The target is a protein containing the beta-type catalytic domain of the Fe-S hydro-lyase, tartrate dehydratase family. Its binding site combines hydrophobic strand and helix surfaces with loops that carry several charged side chains.

Target sequence: MPDFVGDEGEAVKIDLNLPQKEALATLSKYPVKTRLALTGTIIVARDIAHAKMMEMLESGKGLPDYIKKYPVYYAGPAKKPDGKPSGSFGPTTSNRMDPYVEPFQSNGGSMIMIGKGNRSDMVTDACKKNGGFYLGSIGGVAAILADKSIKKVECLDMEELGMEAVWKIDVVDFPAFTIVDDKGNDFFKMGNASEQKMNFSH

Starting minibinder, 86 residues: GATLEQLEKLLRIAKIAIKEYNEAEEDDEEIVDPDAIFVRMAFEEYGTGNLSDEDKAFLNNVMFNMAIMKLEEFIELLEKLIKEAQ

A model of the two together, with the target as the first chain:
Amino acid sequence: MPDFVGDEGEAVKIDLNLPQKEALATLSKYPVKTRLALTGTIIVARDIAHAKMMEMLESGKGLPDYIKKYPVYYAGPAKKPDGKPSGSFGPTTSNRMDPYVEPFQSNGGSMIMIGKGNRSDMVTDACKKNGGFYLGSIGGVAAILADKSIKKVECLDMEELGMEAVWKIDVVDFPAFTIVDDKGNDFFKMGNASEQKMNFSH
Amino acid sequence: GATLEQLEKLLRIAKIAIKEYNEAEEDDEEIVDPDAIFVRMAFEEYGTGNLSDEDKAFLNNVMFNMAIMKLEEFIELLEKLIKEAQ
């Protein structure tokens, strides 16, 4: 079985084990649609986890350290049989988390976001203002395909939420693409985005 | 860009993946995301041996599209592109 394309030397390697400012500086050098290979720790969280973190922020407790230190992947376990802690990590609709982006980023959180689908102008503006990035990824699908992408999975926080718990994953060459950069560029807002989706040569 | 033959093969694979997902859900068996079934099948179809630069570019574009849309949306895109190529 051939190796997945993510480690073939054409992807920009992002070392998430370095201080996050180093990952942000590297991402800032490359345009939207750049292929990335992420190595290090990623936090998995979705709707209810974000709402609870927002409550912490609004009450004056601040954001948890993990959302400030690590990229966040908007996902949860896929629809799974009883008795298993997780199956694959299926991405959720990213734009449901749009309202959290500016408040989190202005407090040092969610500087690198990974998900599926488009985001509203709120996210484009927040990333430009705060120096953040939104990356597209097949995430949990890649984990199923490539034994090499996700190496360790643990429930990190909010275990009582089940599928909506906060998970910590350690990844090697996890595939992603820059969709929203720190300069106000957004793939979904480019004039010919739908035509670019399957076109290698134009 | 992708050839008509490549687009038609991807469409066939995507429809099979949706069908496998629906059948597994009805039987209440371990359920796998249809995107995962599709990518597994695409790798089985294209991912053997040494890949040419062209094959790598093609698979990269497939991966990009699967990073930005649901499988059902990808099927609609494939149907549109196939119609335009005819």

At the outset, the binder's third helix lies across target I138, F177, F187 and F188, with its second and fourth helices adding contacts. Each mutant is made from the current lead, the best design so far, and its changes carry forward only if it takes over. All structures and binding effects here are computed, not measured in a laboratory.

## Mutant 1

Would M69W hurt the binder's grip? Yes, it is predicted to weaken binding. Binder M69, in the loop after helix 3, rests against target K197 and makes a backbone hydrogen bond to K116. With tryptophan the binder cannot be placed reliably, perhaps because the ring is too bulky.

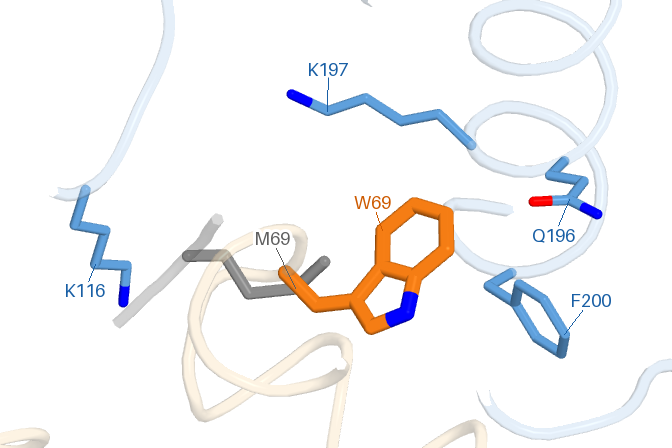
M69W is shown near target K116 and K197, with the old side chain gray, the new one orange and target residues blue. In every panel, a dashed line is a polar contact in that particular model; the text goes by what most predictions agree on, which may be fewer bonds.

## Mutant 2

Does A2P/I13L/N60W hold the target more tightly? Seemingly yes, by prediction, and it becomes the current lead. On helix 3, N60 only hydrogen-bonds to target R35, whereas W60 spreads over F4, V5, A11, R35, P175 and F177. The binder shifts, its new proline meets target F200, and its L13 makes no lasting contact. The broad ring probably helps most, though this mutant does not isolate it.

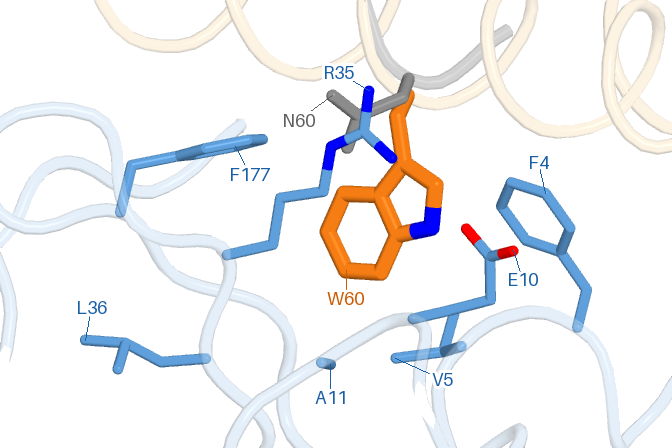
N60W is shown with target F4, V5, R35 and F177.

## Mutant 3

True or false: E23Y/K56L/V62W would outperform the current lead? False, it is predicted to underperform badly, with no dependable binding arrangement. Binder E23 and K56 have little or no target contact beforehand, while V62 lies against target F200. Crowding by tryptophan is one possible cause.

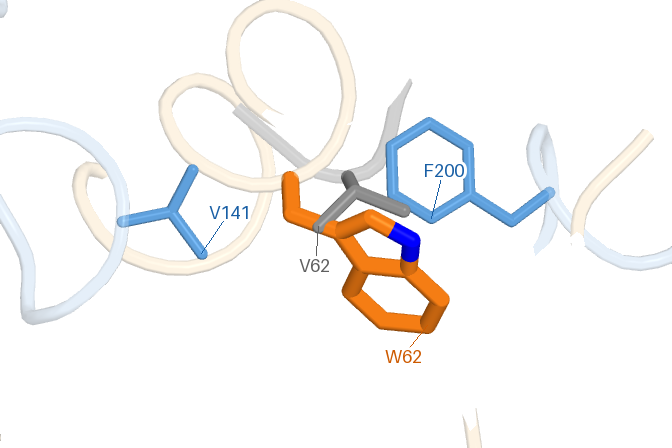
V62W is shown with target V141 and F200.

## Mutant 4

Is binding impaired by I68L? Yes, modelled binding suffers. On helix 3, leucine keeps isoleucine's contacts with target F187 and F188 and adds F177 and K197. However, the binder shifts: its L7 leaves target F200, and its W60 leaves target A11 and P175. Different branching apparently disturbs the fit elsewhere.

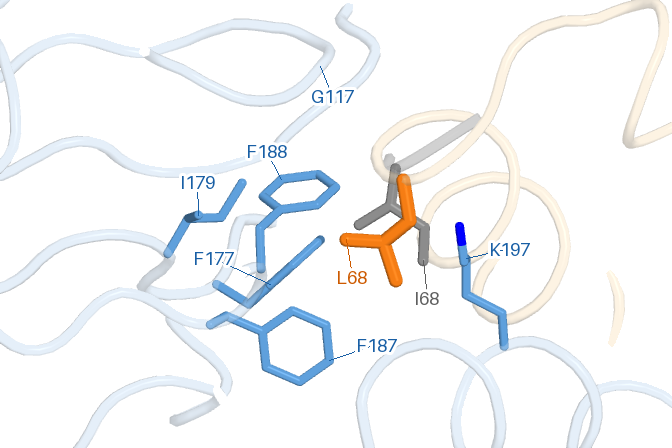
I68L is shown with target F177, F187, F188 and K197.

## Mutant 5

Does binding rise after A57E? Yes, predicted binding rises sharply, making this the current lead. On helix 3, alanine only grazes target R35, while the longer, negative glutamate forms a salt bridge with it. Binder K56 also gains a salt bridge, and W60 a hydrogen bond, to target E10. These polar pairings likely explain the gain.

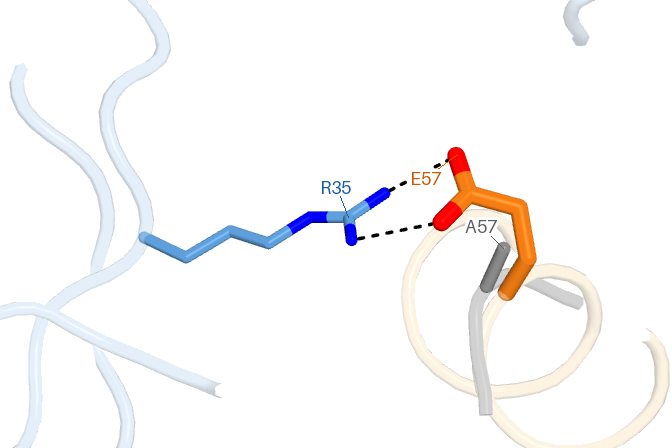
A57E is shown with target R35.

## Mutant 6

Is V32R/K56R/L81E bad news for binding? Yes, the prediction is worse. At binder position 56, arginine trades lysine's salt bridge with target E10 for a hydrogen bond to the backbone of target F4. On helix 4, E81 gives up leucine's packing against target M198 and F200, while binder R32 finds no steady partner. The binder shifts, and either loss could be responsible.

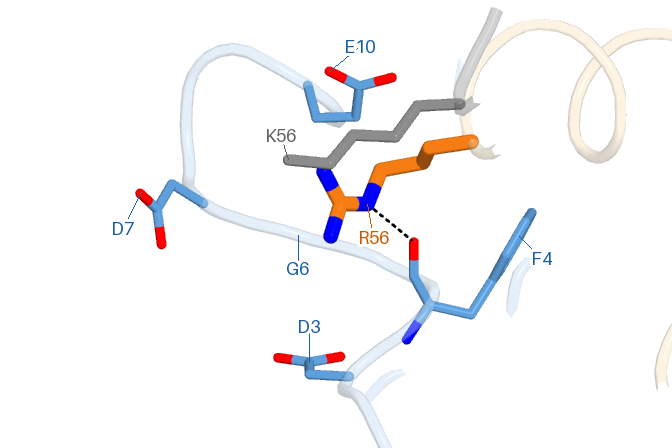
K56R is shown with target F4, D7 and E10.

## Mutant 7

Would E57W/A67Q/K70D hurt the binder's grip? Yes, it is expected to weaken binding greatly, and no reliable placement emerges. Tryptophan cannot keep the salt bridge to target R35. Binder A67 sits against target G136 and S137 and bonds backbone to backbone with G117, probably leaving little room for glutamine.

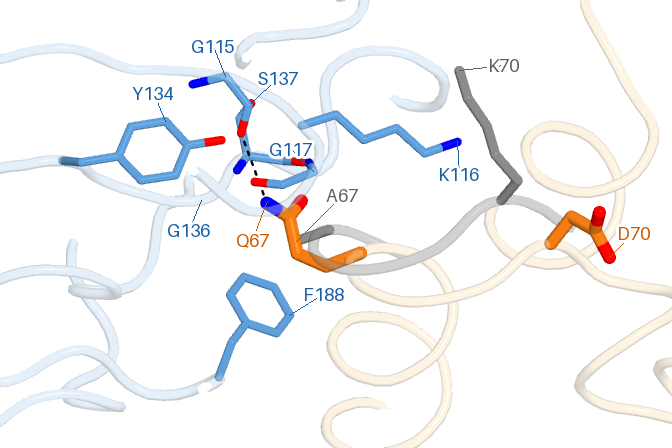
A67Q/K70D is shown with target K116, G117, G136 and S137.

## Mutant 8

Does K70E hold on more tightly? Seemingly not; its computed grip stays similar. This binder loop residue goes from brushing target K116 to resting on P91, so reversing its charge appears to matter little.

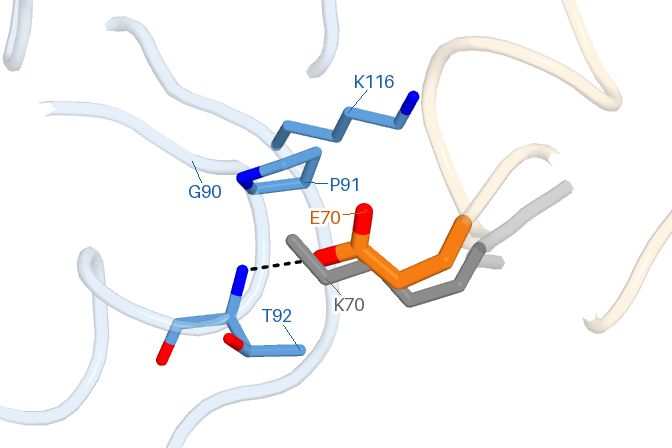
K70E is shown with target P91 and K116.

## Mutant 9

True or false: N65M would outperform the current lead? False, the two are predicted to tie. On helix 3, asparagine scarcely reaches target K197, whereas methionine lies against K197 and F200. Binder L10 also meets target F200, yet the added contacts bring no clear benefit.

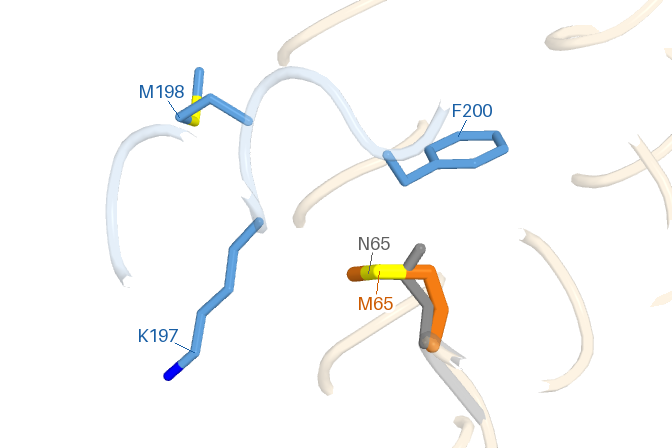
N65M is shown with target K197 and F200.

## Mutant 10

Is binding impaired by K70R? No, predicted binding is preserved. Where lysine skims target K116, arginine touches P91 and hydrogen-bonds to the G90 backbone. This loop position seems to accept either charge.

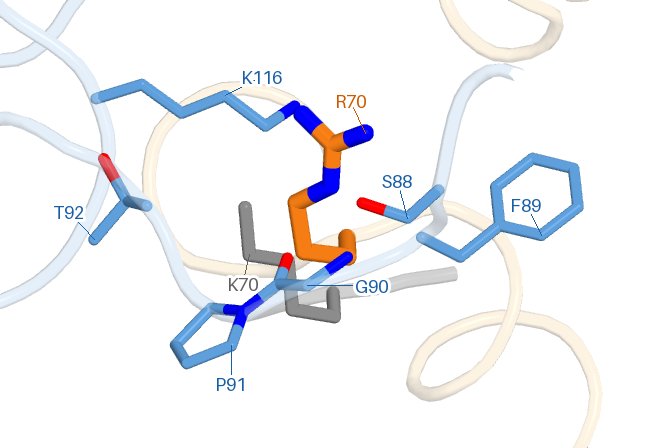
K70R is shown with target G90, P91 and K116.

## Mutant 11

Does binding rise after L77V? No, computed binding stays flat. On helix 4, both leucine and valine contact target M198, so the smaller hydrophobic side chain appears sufficient.

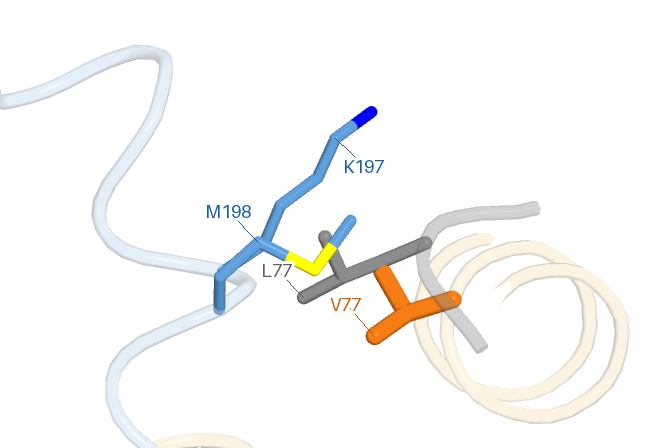
L77V is shown with target K197 and M198.

## Mutant 12

Is D33S/F58L/N65M bad news for binding? No, the prediction is good news, and this becomes the current lead. Binder F58 has no stable contact and N65 hardly any, but L58 and M65 both settle against target F200, as does binder L10. In the binder's loop, S33 loses aspartate's faint touch on target P91. Since N65M alone ties, the gain probably needs another change, plausibly F58L.

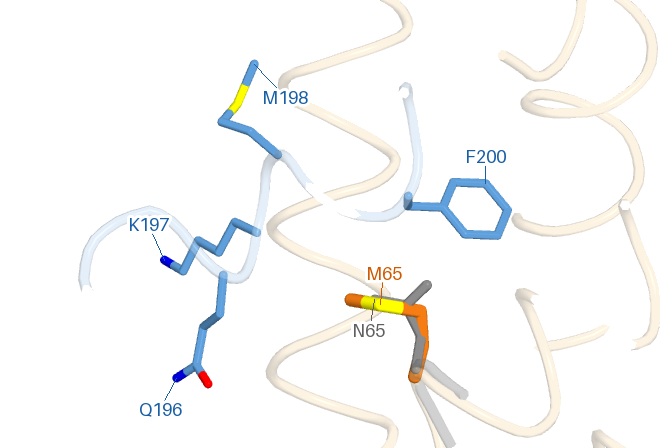
N65M is shown with target K197, M198 and F200.

## Mutant 13

Would V32T/A36E/F64W hurt the grip? No, binding is expected to hold steady. On helix 3, W64 keeps phenylalanine's contacts with target K33, F177 and F187 and adds I179. Binder position 36 moves from target G140 to I138, position 32 loosens from target A78, and helix 4 loses some packing. The effects may be small or may cancel.

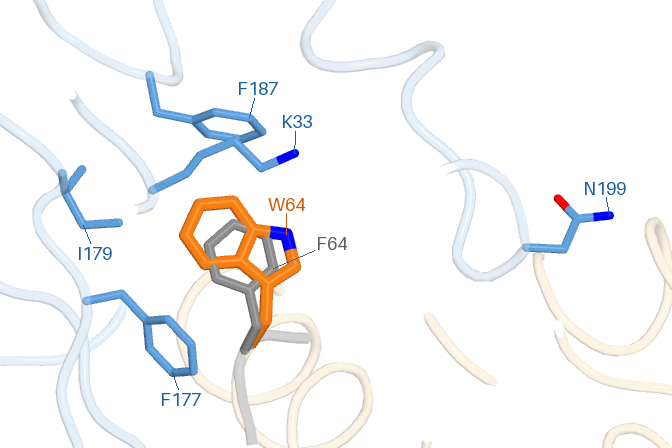
F64W is shown with target K33, F177, I179 and F187.

## Mutant 14

Does W60N/M63E/M65N hold on more tightly? Seemingly not; its modelled grip loosens greatly. Binder N60 replaces tryptophan's broad packing with a hydrogen bond to target R35. Binder E63 gains a salt bridge to that arginine but loses methionine's contacts with target F4 and P175, and the binder shifts. Its N65 still touches target F200, so lost packing at 60 and 63 is the likelier cause.

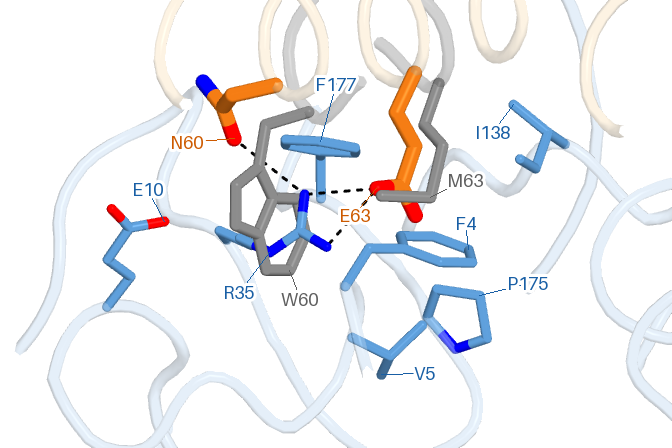
W60N/M63E is shown with target F4, R35, I138 and F177.

## Mutant 15

True or false: F43Y/K56M/V62A would outperform the current lead? False, it is predicted to fall far behind. Neutral M56 loses lysine's salt bridges to target D7 and E10, and binder W60 also parts from E10. On helix 2, Y43 swaps a contact with target M1 for a hydrogen bond to the target's P2 backbone. Binder A62 loses only a faint touch on target F200. The missing charge pairs are a likely cause, though not an isolated one.

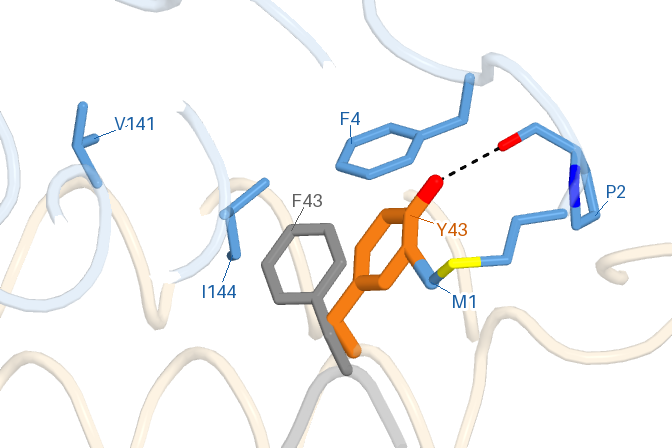
F43Y is shown with target M1, P2, F4 and I144.

## Mutant 16

Is binding impaired by W60Y? Yes, predicted binding is weaker. Tyrosine still contacts target F4, E10, R35 and F177, but loses V5, A11 and the hydrogen bond to E10. Tryptophan's larger ring system and its NH group apparently suit this patch better.

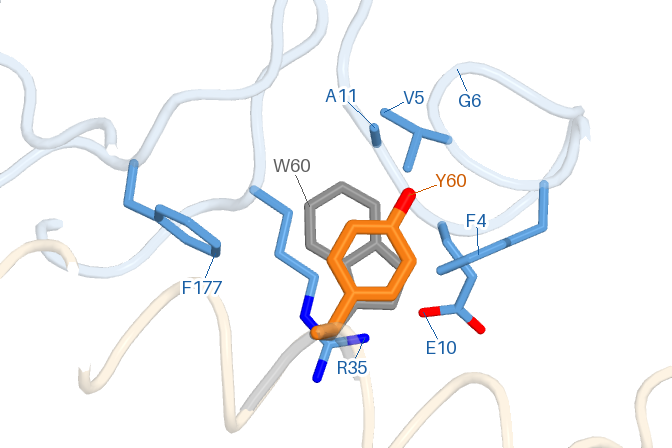
W60Y is shown with target F4, V5, E10, A11 and R35.

## Mutant 17

Does binding rise after D28P/I68N/F74Y? No, computed binding falls. Binder N68 keeps isoleucine's contact with target F188 but loses F187, suggesting that a polar amide suits this aromatic patch poorly. Binder Y74 still meets target F200, and binder P28 loses only a slight touch on target K79. The lost salt bridge from binder K56 to target D7 may also contribute.

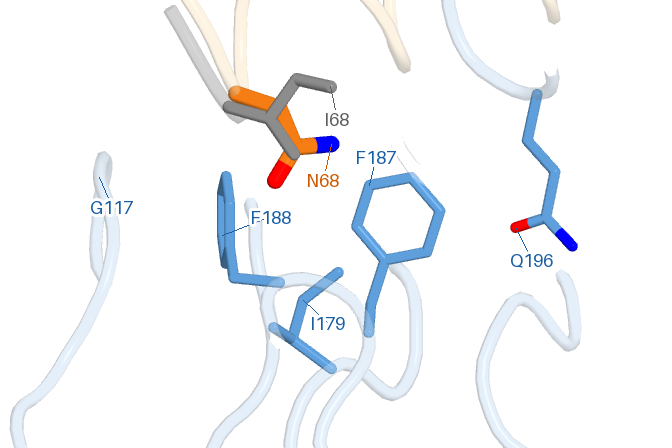
I68N is shown with target I179, F187 and F188.

## Mutant 18

Is V39A/W60E/M66E bad news for binding? Yes, the prediction is far worse, and the binder's position becomes uncertain. Glutamates replace W60, which lies beside the negative target E10, and M66, which rests on target I138. Charge repulsion and lost hydrophobic packing are plausible causes, since binder V39 has only marginal contacts to lose.

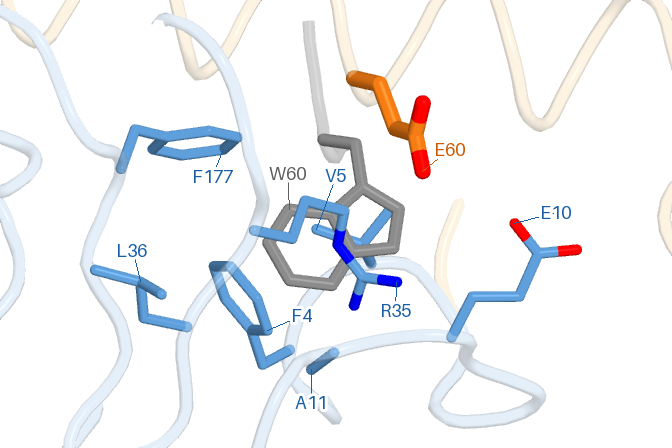
W60E is shown with target F4, E10, R35 and F177.

## What this target wants

The best design is mutant 12, predicted to bind far better than the start. It carries A2P/I13L/D33S/A57E/F58L/N60W/N65M.

Final sequence: GPTLEQLEKLLRLAKIAIKEYNEAEEDDEEIVSPDAIFVRMAFEEYGTGNLSDEDKELLWNVMFMMAIMKLEEFIELLEKLIKEAQ

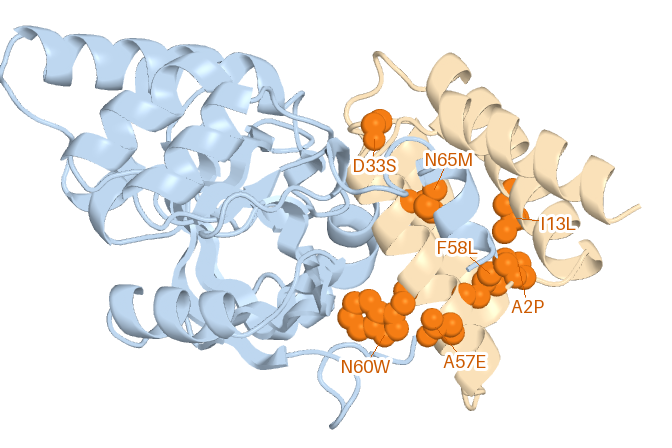
The final complex is shown with the target pale blue, the binder pale orange and side chains that differ from the start as orange spheres.

The predictions favor an interface carried by the binder's third helix. Single changes give the firmest evidence: glutamate at 57 to pair with target R35, tryptophan at 60 to span target F4, E10 and F177, and isoleucine at 68 against target F187 and F188. Just beyond the helix, methionine at 69 is preferred to tryptophan.

Combined changes suggest keeping lysine at 56 for target D7 and E10, methionines at 63 and 66 over target I138, a small residue at 67, and leucine at 58 with methionine at 65 around target F200. Binder positions 70 and 77 tolerate the changes tried.

The predictions discourage smaller or charged replacements at 60, polar side chains on the hydrophobic patches and, more tentatively, added bulk at 62 or 67. Extra contacts alone do not ensure better predicted binding, especially when they disturb the fit elsewhere.